Designing a small binder for an MmcQ/YjbR family protein

The target is an MmcQ/YjbR family DNA-binding protein from Proteiniclasticum sp. QWL-01, and the sequence used may be one domain of it.

Target sequence: MAIHKSDQFSQRIRDVIEADWSVRPDRPWPDQPRYEVFRHQLSGKWFGVMMVIAGDKIGLAGPDPAAILNLKGDPLQISFLLCQPGFRPAWHMNKKHWFTVLLDGTVGIEPIRELIRISHGLTE

The binder is a 68-residue miniprotein.

Starting sequence: MSASLSAIDKLFIAALRARRVGLRARKRNGGNGVDKDAEKLFFSLAKSYLAFKKKDDDDDDDDDDDDQ

The predicted pose of the binder on its target:
Amino acid sequence: MAIHKSDQFSQRIRDVIEADWSVRPDRPWPDQPRYEVFRHQLSGKWFGVMMVIAGDKIGLAGPDPAAILNLKGDPLQISFLLCQPGFRPAWHMNKKHWFTVLLDGTVGIEPIRELIRISHGLTE
Amino acid sequence: MSASLSAIDKLFIAALRARRVGLRARKRNGGNGVDKDAEKLFFSLAKSYLAFKKKDDDDDDDDDDDDQ
Repeated sequence: MAIHKSDQFSQRIRDVIEADWSVRPDRPWPDQPRYEVFRHQLSGKWFGVMMVIAGDKIGLAGPDPAAILNLKGDPLQISFLLCQPGFRPAWHMNKKHWFTVLLDGTVGIEPIRELIRISHGLTE
Repeated sequence: MSASLSAIDKLFIAALRARRVGLRARKRNGGNGVDKDAEKLFFSLAKSYLAFKKKDDDDDDDDDDDDQ
């Protein structure tokens, strides 16, 4: 099923974050165990938020669950990204400095790794 | 192992890396050490990527109006 492949993709993203930045997610919302925050170990600032939400909440066809990752970016970067498939305005975060990437394979792992690297640097 | 990156994905990543370099230089120097080369490179790569992506999405743009 589509969500099973998204679960595998999401896990690859978690693995990348742990390998490159030694960060494991936490779950600050006990009622939402699929909402995960990636934060800097020293400052506690967020650089990524992974969620599973109904797809129609972010403009997808139908209500099937969609895995997403919110990342920080600068407004110029975000304008560039939002022209591309697999990117959406930030879900439930400041849309000026955050954006959403779909974790369905539309955007490959290596582009997402670079986006995470930018978000991590912006939030130091 | 993952498949090799396409030329369009490589261009996309190159644009992101150029933006990252410019953003890191700005942060390091409090805005005084803006890396103009990195910013020019980002804009050049982003523009090329968008043009390449448009051609890839539209066969007519790829095919007939070769201006050689």

The target site spans two helical stretches, L76 to L81 and E110 to L122, and nearby loop residues including D74, Q84, P85 and F87. It mixes hydrophobic side chains with charged and polar ones.

Every structure and outcome here is a computational prediction, not an assay result. Each round makes substitutions in the binder and compares the variant with the reference, the best design so far. The first reference is the starting design, which cannot be placed reliably on the target.

1. Were the binder to carry R17Q, R19A, F42L and L50M, how would it fare against the reference? Prediction: likely worse. Two arginines leave the binder's first helix, and two hydrophobic side chains change shape in its second. Neither design has a dependable pose, so contacts cannot explain the decline. The starting design stays.

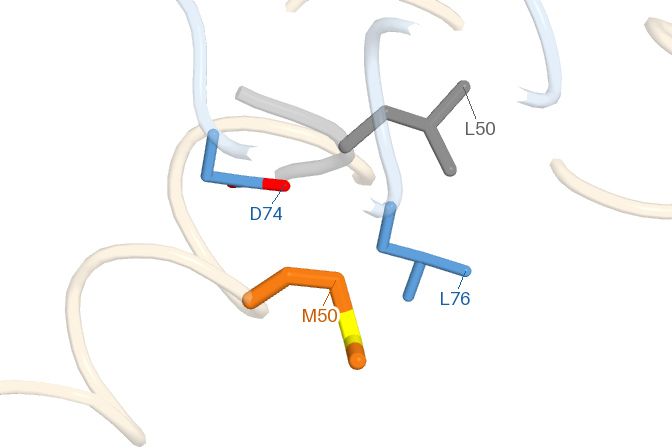
L50M near target D74 and L76, with the old binder overlaid on the new pose; in close-ups, old side chains are gray, new ones orange and target residues blue. The close-ups each come from a single predicted structure, whose polar contacts are dashed; a bond that most other predictions lack is treated as absent in the text.

2. Does the A15G, R19L, A46W variant bind more or less avidly than the reference? Prediction: less avidly. Glycine tends to weaken a helix, leucine removes a charge and tryptophan adds bulk. Any could matter, but the placement is still too uncertain to tell, and none is kept.

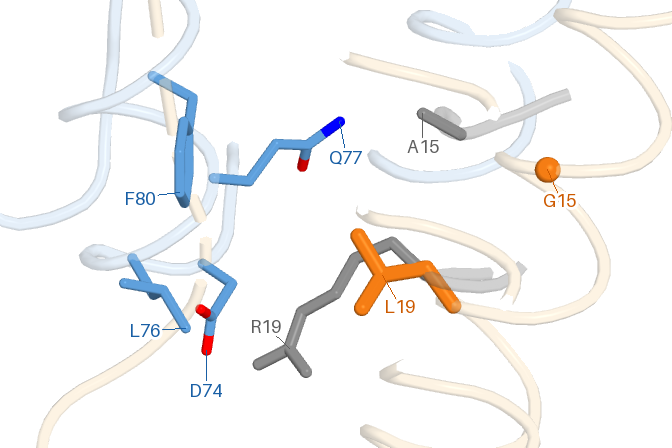
R19L and A15G with target D74, L76, Q77 and F80.

3. What's the verdict on F43M? Prediction: favourable, as binding improves. The binder now takes a defined position, with M43 on its second helix resting against target L76. Flexible methionine plausibly fits beside that leucine more easily than a rigid ring does. This lone substitution earns the credit, and the variant becomes the reference.

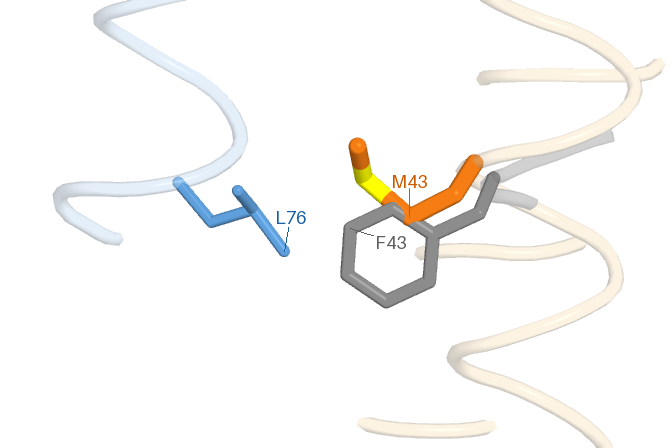
F43M beside target L76.

4. What is the binding consequence of M1G, R19Q and F42L? Prediction: greatly reduced binding. In the reference, binder M1 only grazes the target, but R19 forms a salt bridge with target D74 and leans on L76, while binder F42 covers L76 and F80. The variant has no reliable pose. Losing the charge, the ring or both is a reasonable explanation, and the reference stands.

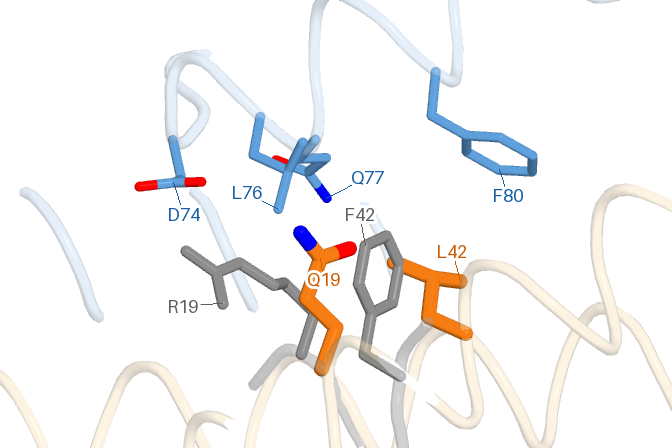
F42L and R19Q with target D74, L76, Q77 and F80.

5. How would a binder carrying I13R, K27N and E39I fare? Prediction: likely far worse than the reference. Binder I13 sits against target E110, P111 and E114, K27 hydrogen-bonds to the backbone of target G121 and E124, and E39 lies along target L76. Arginine might seem suited to those glutamates, but it may sacrifice a snug hydrophobic fit. The pose becomes uncertain, and all three are dropped.

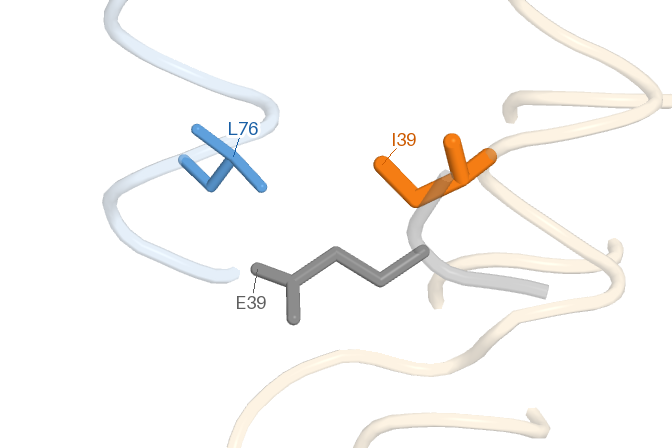
E39I near target L76, with the variant overlaid on the earlier pose.

6. With R17T, L23Y, E39I and L50F, is the target bound more or less avidly? Prediction: much less avidly. Threonine cannot reproduce the salt bridge from binder R17 to target E114. Larger rings replace binder L23, which meets target D74 and L122, and L50, which meets target F80. With no trustworthy pose and position 39 also changed, the cause is unresolved. The reference holds.

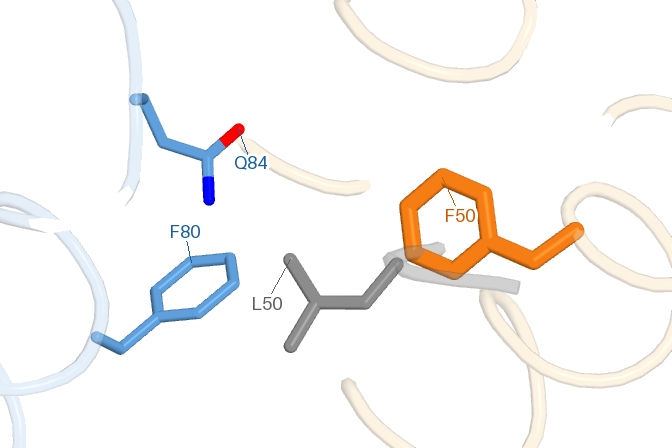
L50F near target F80 and Q84, with the variant overlaid on the earlier pose.

7. What's the verdict on R19K, F42Y and Y49H? Prediction: strongly unfavourable, with much weaker binding. Each looks conservative, yet the model can no longer settle on a placement. Lysine keeps the charge facing target D74 but is shorter, and tyrosine adds a hydroxyl beside target L76 and F80. Histidine shrinks binder Y49, which lies against target F80 and hydrogen-bonds to Q84. Exact shape may matter here, and nothing is kept.

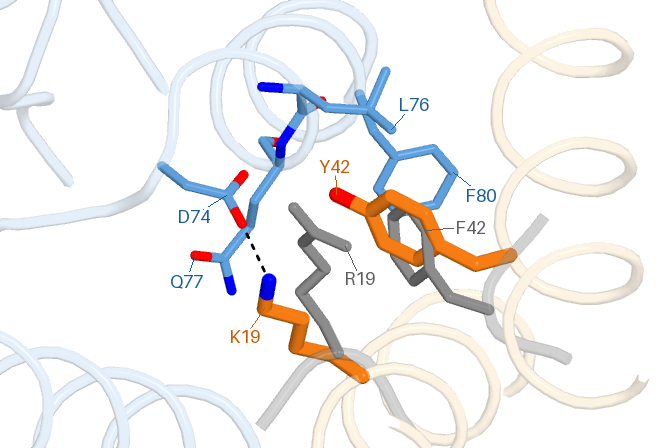
F42Y and R19K with target D74, L76, Q77 and F80.

8. What do L50T, K53R and D66V mean for binding? Prediction: greatly enhanced binding. Binder position 50 trades contact with target F80 for a hydrogen bond to Q84, and R53 reaches target P85, where lysine made no lasting contact. Position 66 stays out of the interface. Elsewhere, binder D9 meets target P111, and binder R20 moves away from the like charge of target R117, though the hydrogen bonds from binder Y49 to Q84 and K27 to E124 are lost. The gain may come from a better match to the Q84 and P85 loop. All three carry forward together.

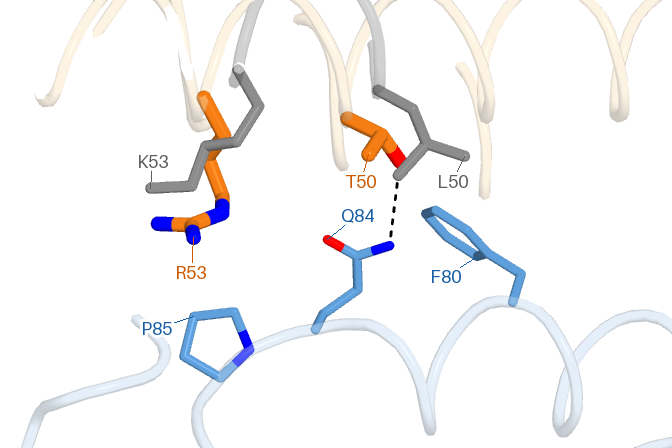
L50T and K53R with target F80, Q84 and P85.

9. Were the binder to carry N29G, M43L, A46G and F52V, how would it fare? Prediction: likely better than the reference. Binder L43 keeps methionine's contact with target L76, while G46 only brushes target F80, which alanine met more fully. Positions 29 and 52 make no persistent contact, and binder R20 is again near target R117. These contacts do not explain the gain, but the variant becomes the reference.

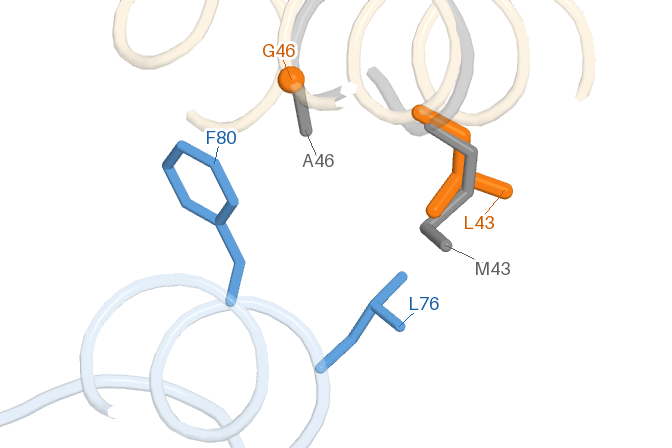
M43L and A46G with target L76 and F80.

10. Does the S2N, K40Q, D57E variant bind more or less avidly? Prediction: about equally avidly. Binder N2 gains a hydrogen bond to target E110, E57 skims target P85, and position 40 stays clear. New contacts at the fringe may be too exposed or mobile to add much. The reference is unchanged.

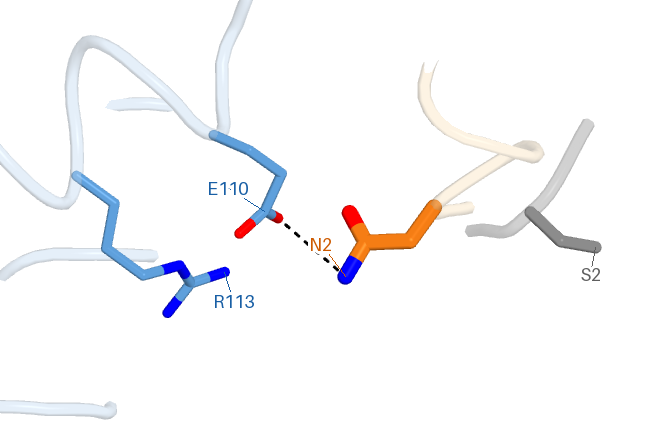
S2N with target E110 and R113, the old binder overlaid on the new pose.

11. What's the verdict on D61T? Prediction: neutral, with binding essentially unchanged. This loop position in the binder's acidic tail has no lasting target contact with either side chain, which probably explains why its charge is dispensable. The substitution is not adopted.

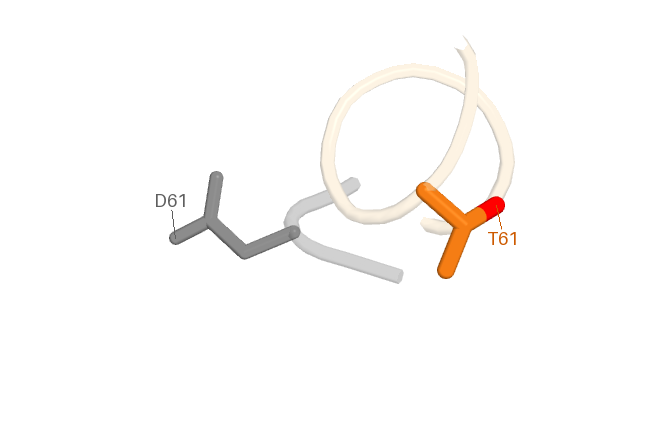
D61T, with no target residue near enough to draw.

12. What is the binding consequence of I13G, L16M, R19N and E39M? Prediction: sharply reduced binding. Glycine strips away the side chain facing target E110, P111 and E114, and methionine replaces binder L16, which nestles against target P111, E114 and L115. Asparagine gives up the salt bridge to target D74, and position 39 changes beside target L76. Disturbing both sides of the site may be why no clear pose survives. The reference remains.

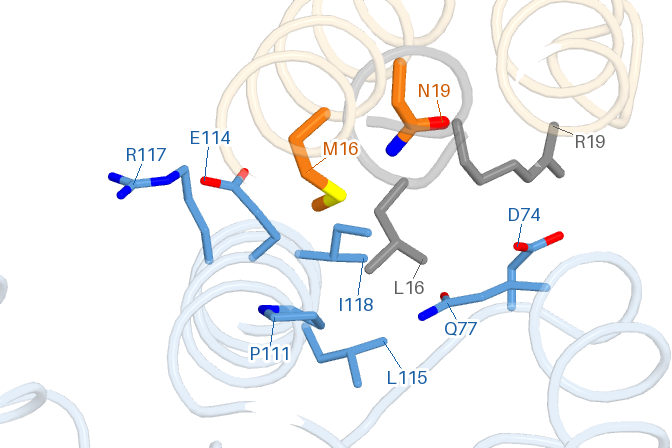
L16M and R19N overlaid on the earlier pose, with target residues including D74, P111, E114 and L115.

13. How would the binder fare with L5M, L16F and R53F? Prediction: likely far worse than the reference. Binder L5 touches target E110, L16 sits by target P111, E114 and L115, and R53 lies against target P85. All three replacements are hydrophobic, yet the placement turns unreliable. A ring may crowd position 16, though that change is not tested alone. None is retained.

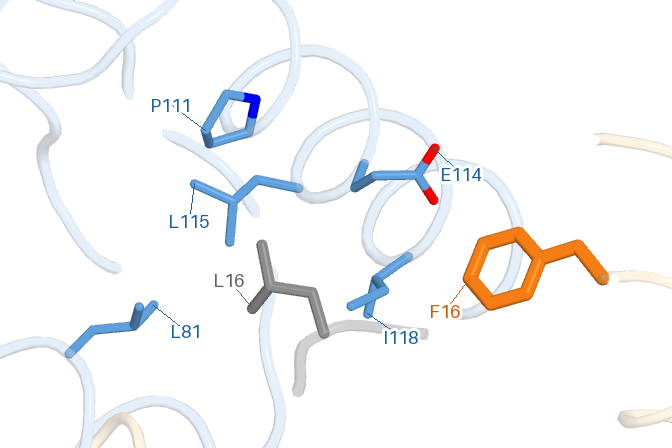
L16F overlaid on the earlier pose, with target L81, P111, E114, L115 and I118.

14. Does R24Q make binding more or less avid? Prediction: about equally avid. Position 24 shares a helix with binder R17 and R19, but neither arginine nor glutamine there holds a contact with the target. Its charge appears to matter little, and the reference stays.

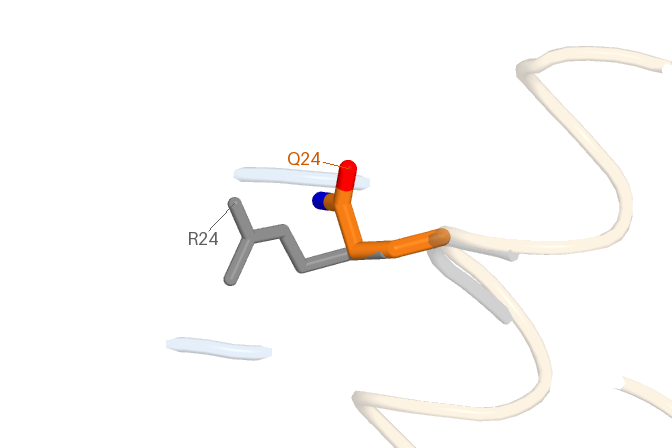
R24Q, with no target residue within drawing range.

15. What's the verdict on R20M, L43M and R53Q? Prediction: very unfavourable, with far weaker binding. Binder M20 removes the like-charge pairing with target R117 and still touches I118, while M43 still meets target L76. Binder Q53 only grazes target Q84 and P85. The first helix also rearranges its contacts: L16 leaves target P111 and E114 for Q77, and F12 gains target L115. That shift or the looser hold on P85 may outweigh any relief from repulsion. The variant is set aside.

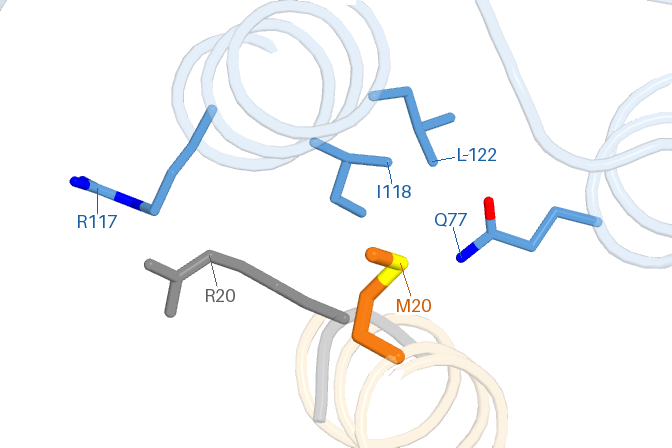
R20M with target Q77, R117, I118 and L122.

16. What do R19E, R20V, L23Y and G46L mean for binding? Prediction: greatly reduced binding, with no dependable pose. Glutamate puts a negative charge where binder R19 paired with target D74, and tyrosine enlarges L23 beside that same aspartate. Valine shortens the side chain lying along target R117 and I118, and leucine adds bulk near target F80. Repulsion and crowding are both plausible, and the reference is retained.

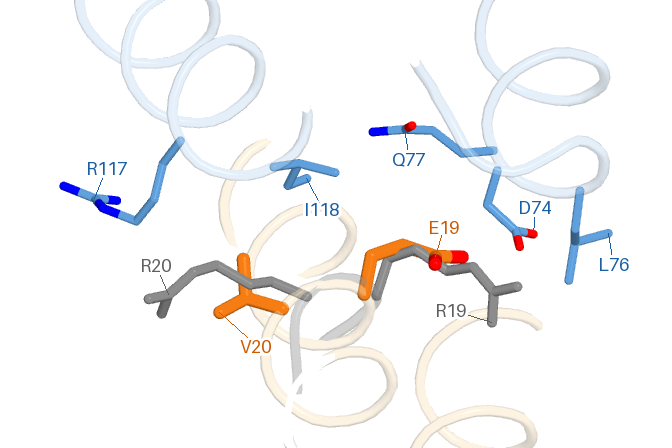
R19E and R20V with target D74, L76, Q77, R117 and I118.

17. Were the binder to carry M1Q, F42H and R53K, how would it fare? Prediction: likely far worse, and its placement becomes uncertain. Binder M1 hardly reaches target E110. Histidine offers a smaller, more polar ring where F42 covers target L76, Q77 and F80, and lysine restores the residue that earlier missed target P85. The latter two changes are the likelier causes. The reference stands.

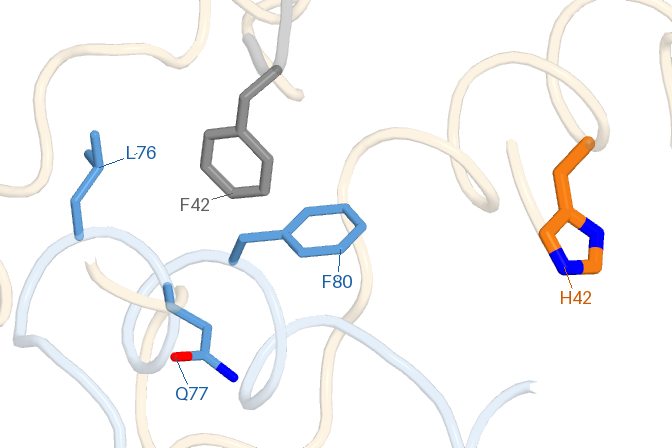
F42H near target L76, Q77 and F80, overlaid on the earlier pose.

18. Is the target bound more or less avidly with F12W, R17K and E39I? Prediction: far less avidly. Binder F12 fills a hydrophobic patch formed by target F80, L81, F87 and P111, where tryptophan may be too large. Lysine may not reproduce R17's salt bridge to target E114, and isoleucine changes the contact with target L76. No convincing pose remains, and none is kept.

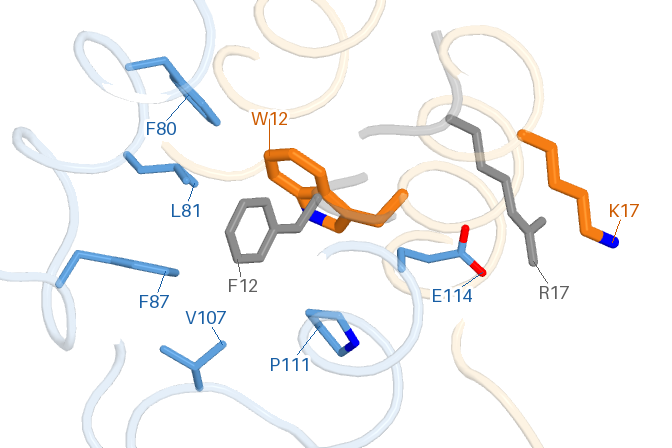
F12W and R17K overlaid on the earlier pose, with target F80, L81, F87, V107, P111 and E114.

19. What's the verdict on T50K, D56A and D60S? Prediction: unfavourable, with weaker binding. Binder K50 lies against target F80 but loses threonine's hydrogen bond to Q84, while positions 56 and 60 stay out of contact. The lost bond is the simplest explanation, although the binder's net charge also changes. The reference is kept.

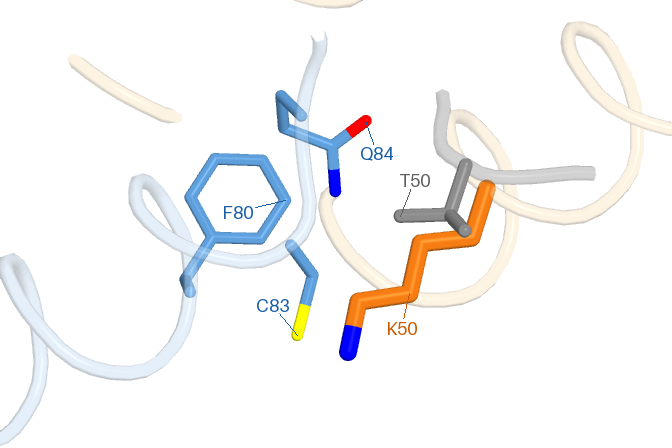
T50K with target F80, C83 and Q84.

The best design overall comes from round 9. It differs from the start by N29G, F43L, A46G, L50T, F52V, K53R and D66V, is predicted to bind far better, and has a confidently modelled interface.

Final sequence: MSASLSAIDKLFIAALRARRVGLRARKRGGGNGVDKDAEKLFLSLGKSYTAVRKKDDDDDDDDDDVDQ

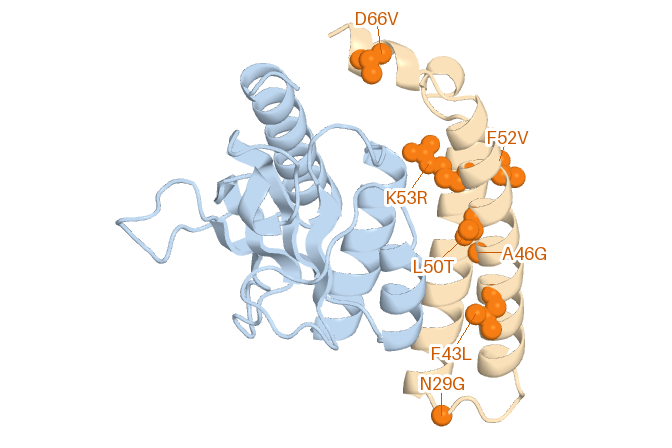
The final complex, with the target pale blue, the binder pale orange and side chains that differ from the start as orange spheres.

What does this target want from a binder? Most substitutions came in groups, so preferences at single positions are largely inferred. On the binder's first helix, the predictions favor F12 in the patch around target F80, L81 and F87, with aliphatic I13 and L16 against target P111 and E114. Arginines at binder positions 17 and 19 supply salt bridges to target E114 and D74.

On the second helix, the predictions favor F42 across target L76 and F80, leucine or methionine rather than phenylalanine at 43, and a small residue at 46. Binder Y49 lies over target F80 and Q84, the short, polar T50 hydrogen-bonds to Q84, and the long R53 reaches P85.

The predictions discourage larger rings at binder positions 12, 16 and 23, and replacing R17, R19 or F42 even with close relatives. Variants with a hydrophobic residue in place of E39 or R20 also fare poorly, despite R20's nearby like charge. Changes away from the interface, as at 24 and 61, are expected to do little.